Scientist: The target is an IclR family transcriptional regulator from Vibrio, and the binder is an 88-residue minibinder.

Target sequence: MRSQVGDRLPLAATGVGKALMLDMPKMEWQRLISNQTILDVEQMMNRMDQYAKGGYSFDLEDNDDLVRCVAVPIRNKNGNIIAAISVTSIKDYMDDQRMKELIPIIQSYSEEISKQLN

Starting design: RRRFIVTLAILRNEKLTSRAQARRLPALVLAFARAFARRERRRRGDDDDDDDALGVSAWFRDNGNLARFAISLPPGRPRLLRLHFWED

Co-folded model of the target and the binder:
Amino acid sequence: MRSQVGDRLPLAATGVGKALMLDMPKMEWQRLISNQTILDVEQMMNRMDQYAKGGYSFDLEDNDDLVRCVAVPIRNKNGNIIAAISVTSIKDYMDDQRMKELIPIIQSYSEEISKQLN
Amino acid sequence: RRRFIVTLAILRNEKLTSRAQARRLPALVLAFARAFARRERRRRGDDDDDDDALGVSAWFRDNGNLARFAISLPPGRPRLLRLHFWED
């Protein structure tokens, strides 16, 4: 289904949304994840913990068949998350190994964006 | 046929993000999208001259949701990002 201006998606349902959540308390993660139709809340909580430690998030076909996403936050000079960027493609172009390789690549671009904002 | 979608989500919080910063983010993300596309073509050994169209979607966080607005990125041309906020 094609998105339109004004459409809304829950934060926990997207890679960029999860990247905006990384610094939130775990109670906020649980609230946002539990408000979604997510069948395995414990698994997603464990993933959020790993994402926060690594400074990234994934979308592993959570919404659409064969669609994957690597997302990272953009931080201001004080370290606060102000935005997030992601790269999304189909599973054939973003297998597990490639997604891991993309994390530092996209993080490097995010750091450059942060420098240019400040 | 080789497509990547680059998505920008902006946190709507004027204490953390000035209006000037919010206005600059789309252009910076567009530059990233172009650089990333060039990197991917080179890495895959893709020799065709066809620049895949990249879509950049911009979303705003609004009270636990993302509100979408869309931009598109034609090759070699900057775009003005139109921002649409939910005002309730």

How does the binder sit?

Colleague: Every structure and outcome here is a computed prediction, not a lab measurement. The binder's first strand and the loop after it pair, backbone to backbone, with target residues I82 to T88. Its first helix lays L25, L28, V29, F32 and F36 over a hydrophobic surface that includes the target's I85, V87, Y109, I113 and L117. Its second and third strands meet the target's N-terminal stretch, where binder D62 forms a salt bridge with target R8.

Scientist: Does changing the binder's L to M at position 66 tighten or loosen the modelled complex?

Colleague: Neither; it fares about the same. In the third strand, L66 touches target L11 and T14 and shares a backbone hydrogen bond with target L9. Methionine makes no lasting contact, and the pose shifts. Those losses don't explain a tie. The working design keeps leucine.

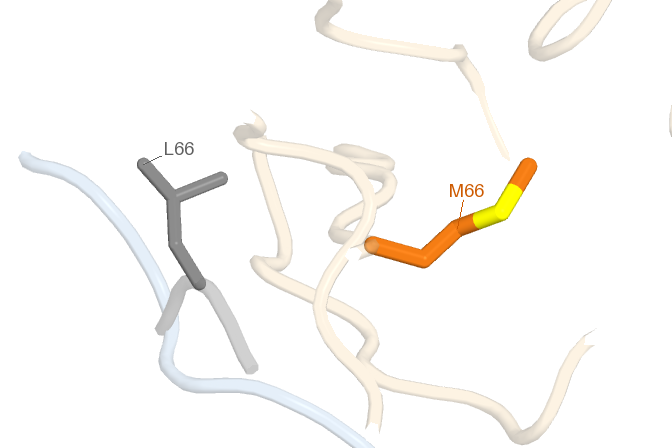
L to M at position 66, with the old binder laid onto the new pose: the old side chain is gray, the new one orange, and target residues, blue when drawn, are too distant to appear. Throughout, dashed lines are the polar contacts of just the one model drawn; some don't hold up in repeat predictions, and the text doesn't count them.

Scientist: Do V to I at position 6 and D to E at position 88 help or hurt?

Colleague: Neither, by prediction, so both are set aside. In the first strand, the larger isoleucine rests against target V87, which valine only grazes. Position 88, the binder's tail, stays off the target with either acid.

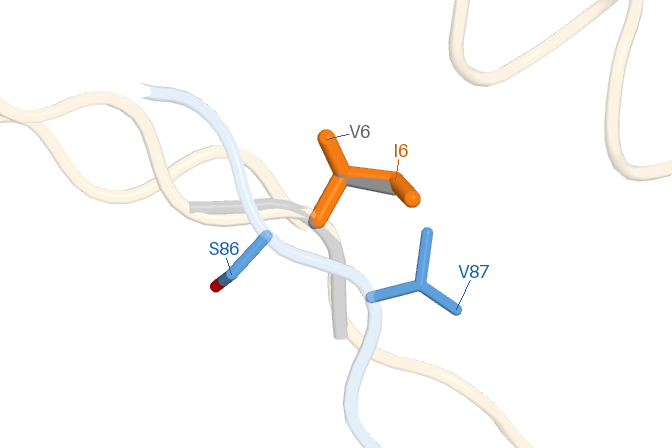
V to I at position 6, with target S86 and V87.

Scientist: Should T to L at position 17 and N to G at position 63 go into affinity maturation?

Colleague: Yes; they are predicted to boost binding, and both join the working design. Both lie in loops. Leucine settles against target I82, a hydrophobic partner that threonine only skims. G63 brushes target L11, where asparagine has no stable contact, and may ease the turn between strands. Binder Q21 also gains a hydrogen bond to the backbone of target L117. The credit belongs to the pair.

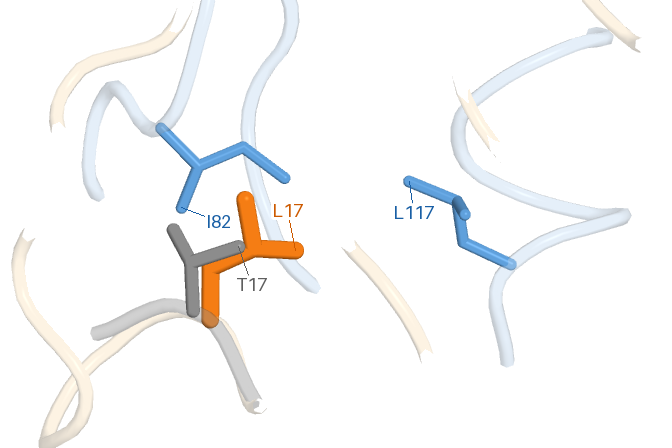
T to L at position 17, with target I82 and L117.

Scientist: How would you tag L to F at position 73: better, worse or tie?

Colleague: A predicted tie, so leucine stays. This loop residue touches target M1, and phenylalanine lets go of it, which suggests that contact matters little.

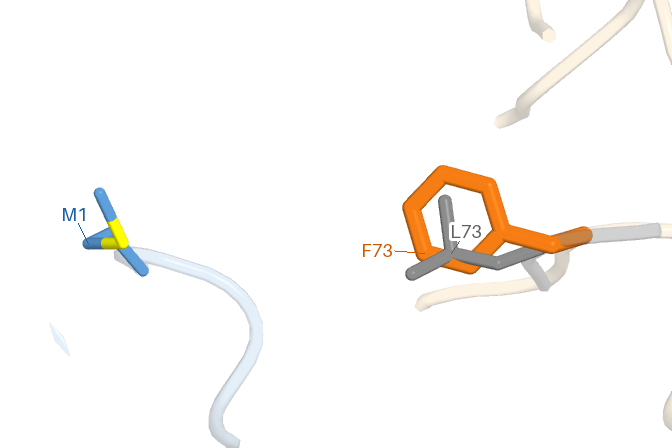
L to F at position 73, with target M1.

Scientist: Do L to P at position 17 and L to F at position 25 tighten or loosen the complex?

Colleague: They loosen the modelled complex greatly, and both are dropped. Proline gives up the loop's contact with target I82. In the first helix, F25 keeps target L117 and reaches I82 and A83, but binder L16 loses target N76 and N80, and binder V29 loses target I85. A stiffened loop, a crowding ring or both could be responsible.

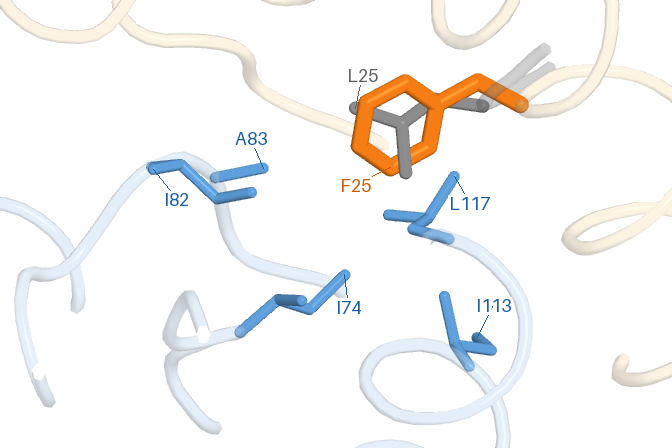
L to F at position 25, with target I74, I82, A83, I113 and L117.

Scientist: Do L to Q at position 8 and L to Y at position 16 help or hurt?

Colleague: Neither, in the model, and they aren't kept. Position 8, in the first strand, only grazes the target either way. In the loop, tyrosine preserves leucine's backbone hydrogen bond to target N76 and its contact with N80, so the ring seems to add little.

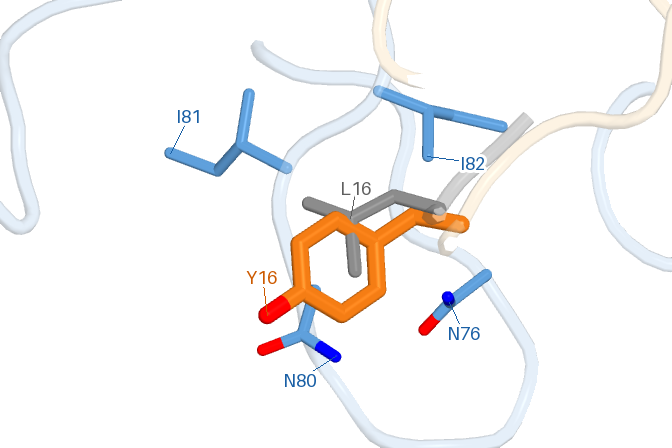
L to Y at position 16, with target N76, N80, I81 and I82.

Scientist: Should T to S at position 7 go into affinity maturation?

Colleague: Yes; it is expected to strengthen binding, and it enters the working design. Serine keeps the first strand's backbone hydrogen bond with target S86 but, lacking threonine's methyl, no longer touches target V16. Meanwhile binder A9 gains target L20, and binder I71 gains target Q4. The smaller side chain may let the strand seat more comfortably.

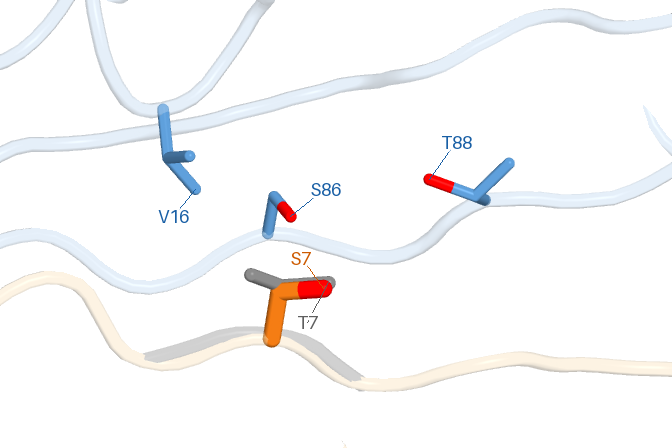
T to S at position 7, with target V16, S86 and T88.

Scientist: Better, worse or tie for R to K at position 3 with L to V at position 11?

Colleague: A computed tie, so neither is adopted. Both loop positions keep their backbone hydrogen bonds, 3 to target S89 and 11 to target I82. Valine still leans on I82 and adds target L20, with no evident benefit.

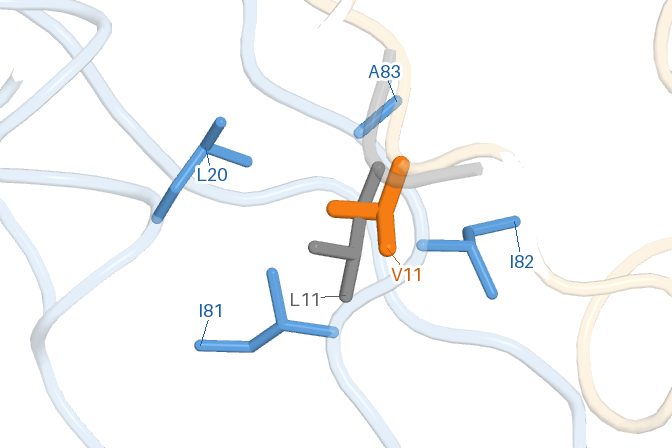
L to V at position 11, with target L20, I81, I82 and A83.

Scientist: Do L to E at position 54 and F to R at position 60 tighten or loosen the complex?

Colleague: They loosen it in the model, and are left out. Neither second-strand position holds the target before or after, yet the pose shifts, binder W59 leaves target D7 and L9, and binder A9 leaves target L20. Replacing hydrophobic residues with charges may disturb the binder's own fold.

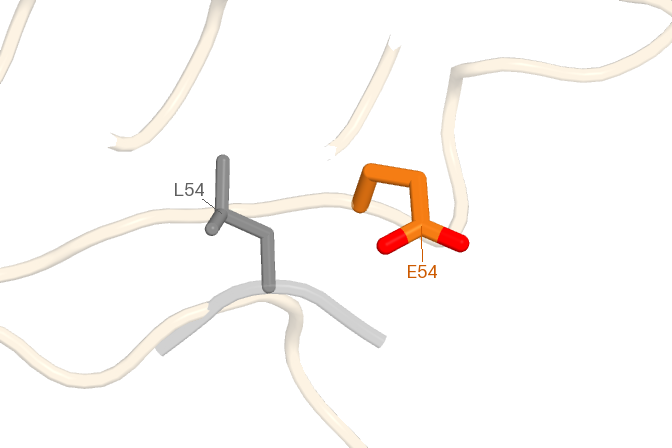
L to E at position 54, with the old binder laid onto the new pose and no target residue nearby.

Scientist: Do I to Y at position 5 and S to R at position 57 help or hurt?

Colleague: They are predicted to hurt, so neither stays. Tyrosine keeps the first strand's backbone bond with target T88, and position 57, in the second strand, remains off the target. Elsewhere binder A9 loses target L20 and binder W59 loses target D7. The contacts don't reveal which change is responsible.

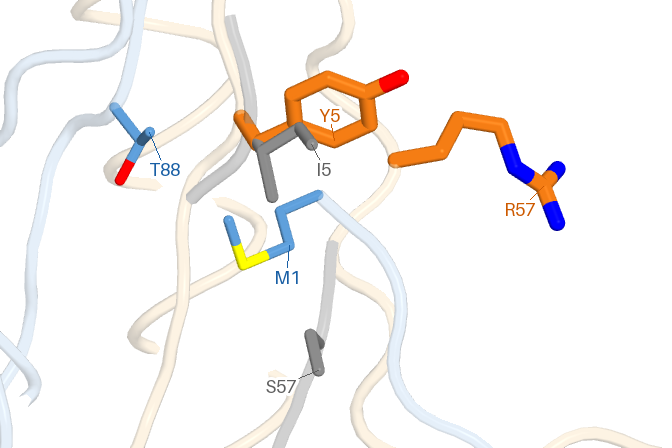
I to Y at position 5 and S to R at position 57, with target M1 and T88.

Scientist: Should D to E at position 62 go into affinity maturation?

Colleague: Optional; predicted binding is unaffected, and aspartate stays. Glutamate sits less snugly against target R8 but keeps the salt bridge, so charge may matter more than length at this second-strand site.

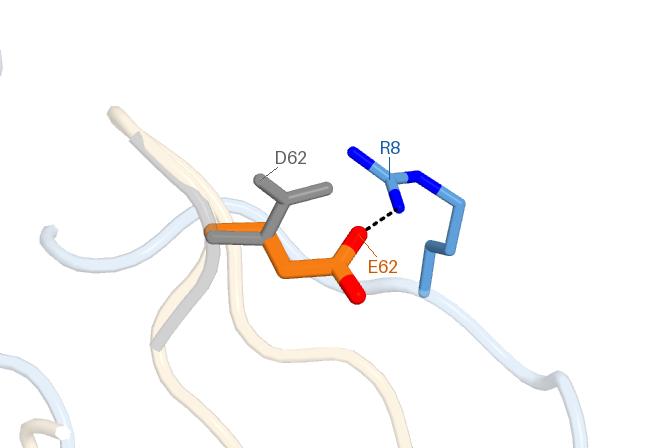
D to E at position 62, with target R8.

Scientist: How would you tag the mutant with only F to R at position 60?

Colleague: Worse, by prediction, so phenylalanine remains. Neither residue holds the target, but binder W59 and R68 both lose packing against target D7. This change is harmful even without the one at position 54, perhaps because F60 supports the sheet that presents those residues.

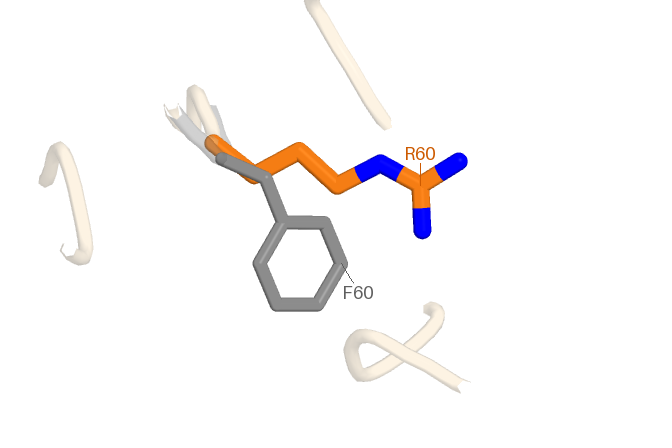
F to R at position 60, with no target residue close enough to draw.

Scientist: Does F to R at position 60 with R to N at position 61 tighten or loosen the complex?

Colleague: It loosens the modelled complex and is discarded. R60 again has no target partner, and the shorter asparagine next to it loses arginine's contact with target L11. Since the change at 60 hurts alone, the cost of N61 is unclear.

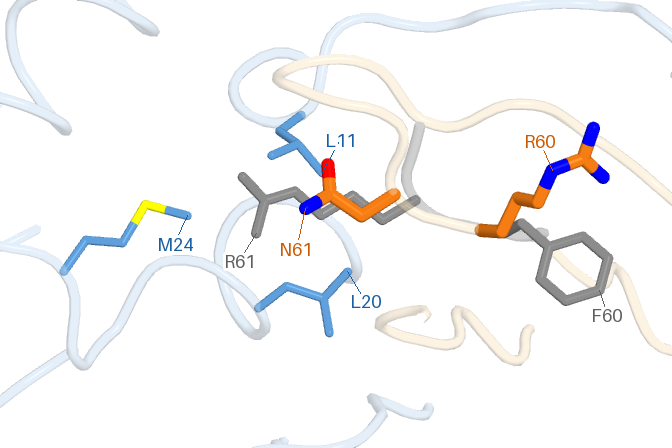
R to N at position 61 and F to R at position 60, with target L11, L20 and M24.

Scientist: Does A to V at position 9 help or hurt?

Colleague: It hurts in the prediction, so alanine stays. Both residues touch target V16 and L20 from the first strand and pair with the backbone of target A84, so lost contacts aren't the explanation. A branched side chain may be too bulky there, which would fit the result at position 7.

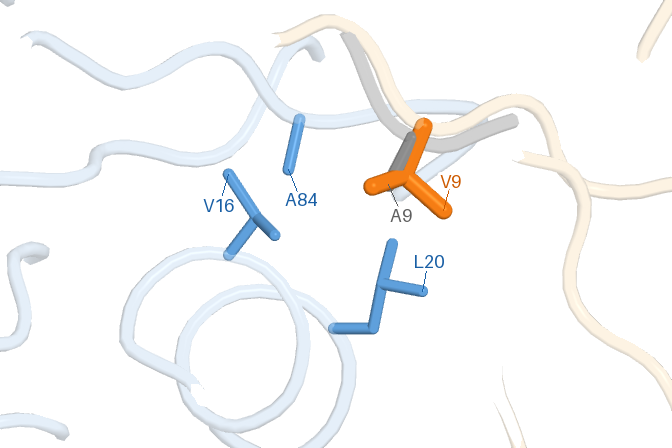
A to V at position 9, with target V16, L20 and A84.

Scientist: Should W to F at position 59 and R to N at position 61 go into affinity maturation?

Colleague: No; they are expected to undermine binding. Phenylalanine keeps target L9 but loses D7, and asparagine only skims target L11, where arginine lies firmly. Both shrink second-strand side chains and probably cover less of the target, though their effects can't be separated.

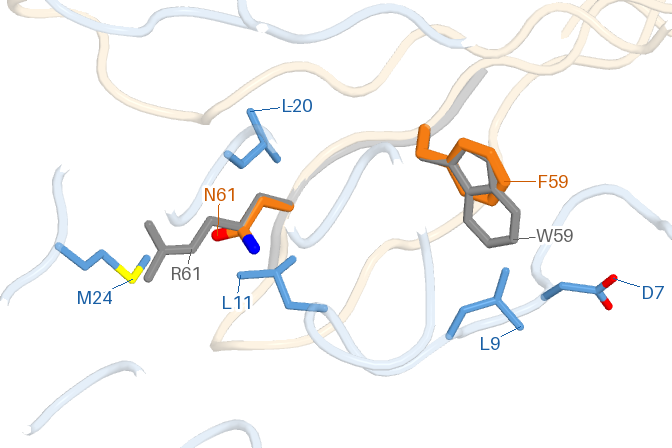
R to N at position 61 and W to F at position 59, with target D7, L9, L11, L20 and M24.

Scientist: Better, worse or tie for A to G at position 35 with S to R at position 57?

Colleague: Worse, as computed, and neither is kept. Glycine trades alanine's packing against target Y109 for a backbone hydrogen bond, and may destabilize the first helix. Arginine gains a bond to the backbone of target M1, while binder W59 loses target D7. R57 has now appeared in two poorer mutants, but never alone.

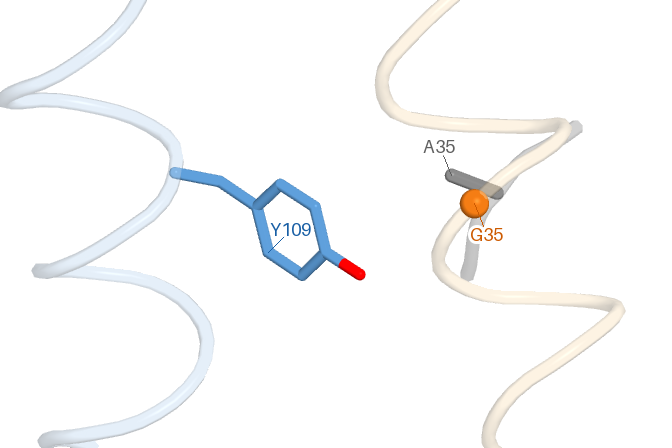
A to G at position 35, with target Y109.

Scientist: Does R to K at position 3, by itself, tighten or loosen the complex?

Colleague: Neither; modelled binding is about the same, and arginine stays. This loop residue bonds to target S89 through the backbone, which lysine does equally well.

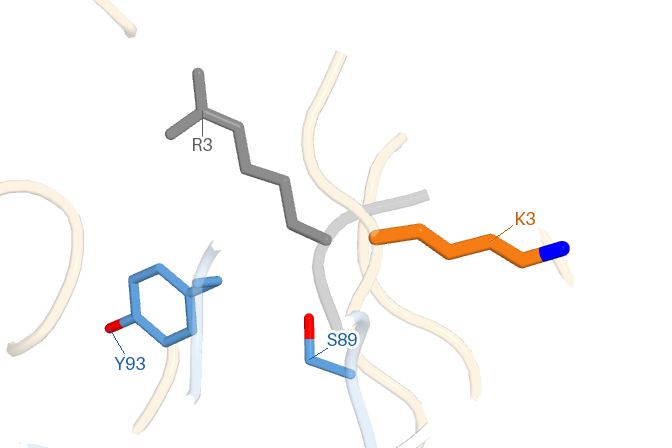
R to K at position 3, with target S89 and Y93.

Scientist: Do G to P at position 55 and D to P at position 62 help or hurt?

Colleague: They hurt predicted binding and are dropped. Position 55 stays off the target, but P62 loses the salt bridge to target R8. The pose shifts, and binder W59 leaves target D7 and L9. Proline has no backbone NH, so it may also distort the second strand.

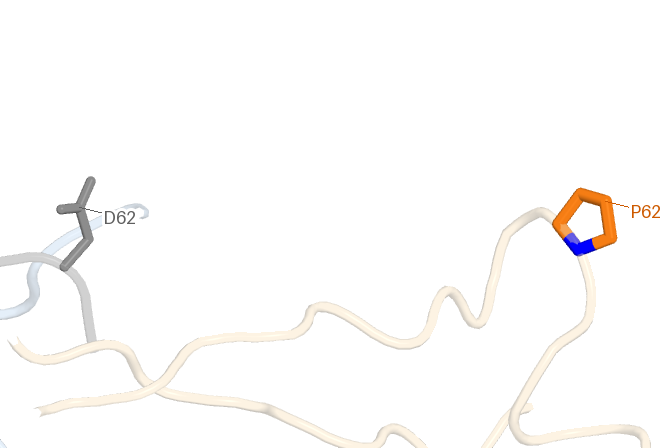
D to P at position 62, with the old binder laid onto the new pose and no target residue nearby.

Scientist: Should G to P at position 55 alone go into affinity maturation?

Colleague: Optional; binding looks unaffected in the model, and glycine stays. Neither residue engages the target. That points to P62, alone or in combination with P55, as the source of the double mutant's loss.

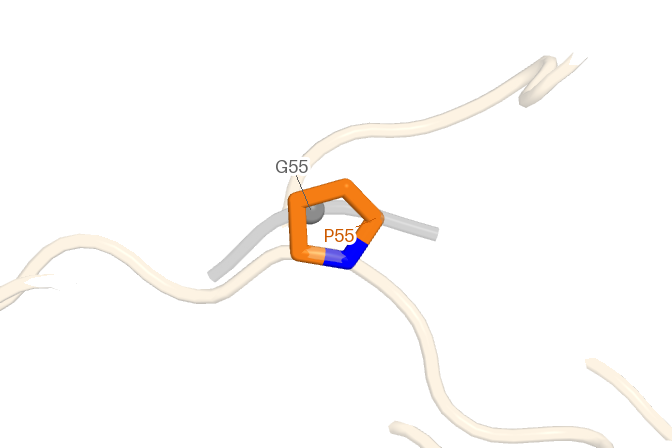
G to P at position 55, with no target residue close enough to draw.

Scientist: Which design comes out best overall?

Colleague: The one with T to S at position 7, T to L at position 17 and N to G at position 63. It is predicted to be far better than the start, with a confidently modelled interface.

Final design: RRRFIVSLAILRNEKLLSRAQARRLPALVLAFARAFARRERRRRGDDDDDDDALGVSAWFRDGGNLARFAISLPPGRPRLLRLHFWED

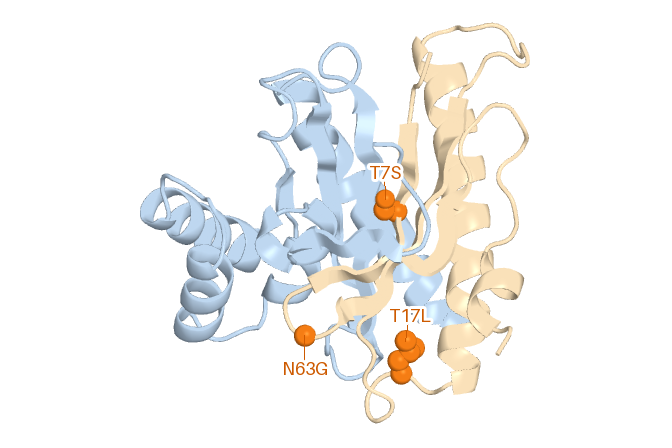
The final complex, with the target pale blue, the binder pale orange and the side chains that differ from the start as orange spheres.

Scientist: So what does this target want from a binder?

Colleague: The predictions favor backbone pairing with target I82 to T88 through binder positions 5, 7, 9 and 11, with small side chains at 7 and 9, near target V16. Hydrophobic helix residues at 25, 28, 29, 32 and 36 cover the adjoining surface. Leucine at 17, against target I82, is favored together with glycine at 63. Along the target's N-terminal stretch, the favored design has the large W59 and R61, an acid at 62 for target R8, and backbone bonds from 64, 66 and 68.

They disfavor valine at 9, arginine in place of F60 even though it makes no target contact, and probably proline at 62. Other warnings apply only to pairs: P17 with F25, F59 with N61, and R57 with either Y5 or G35.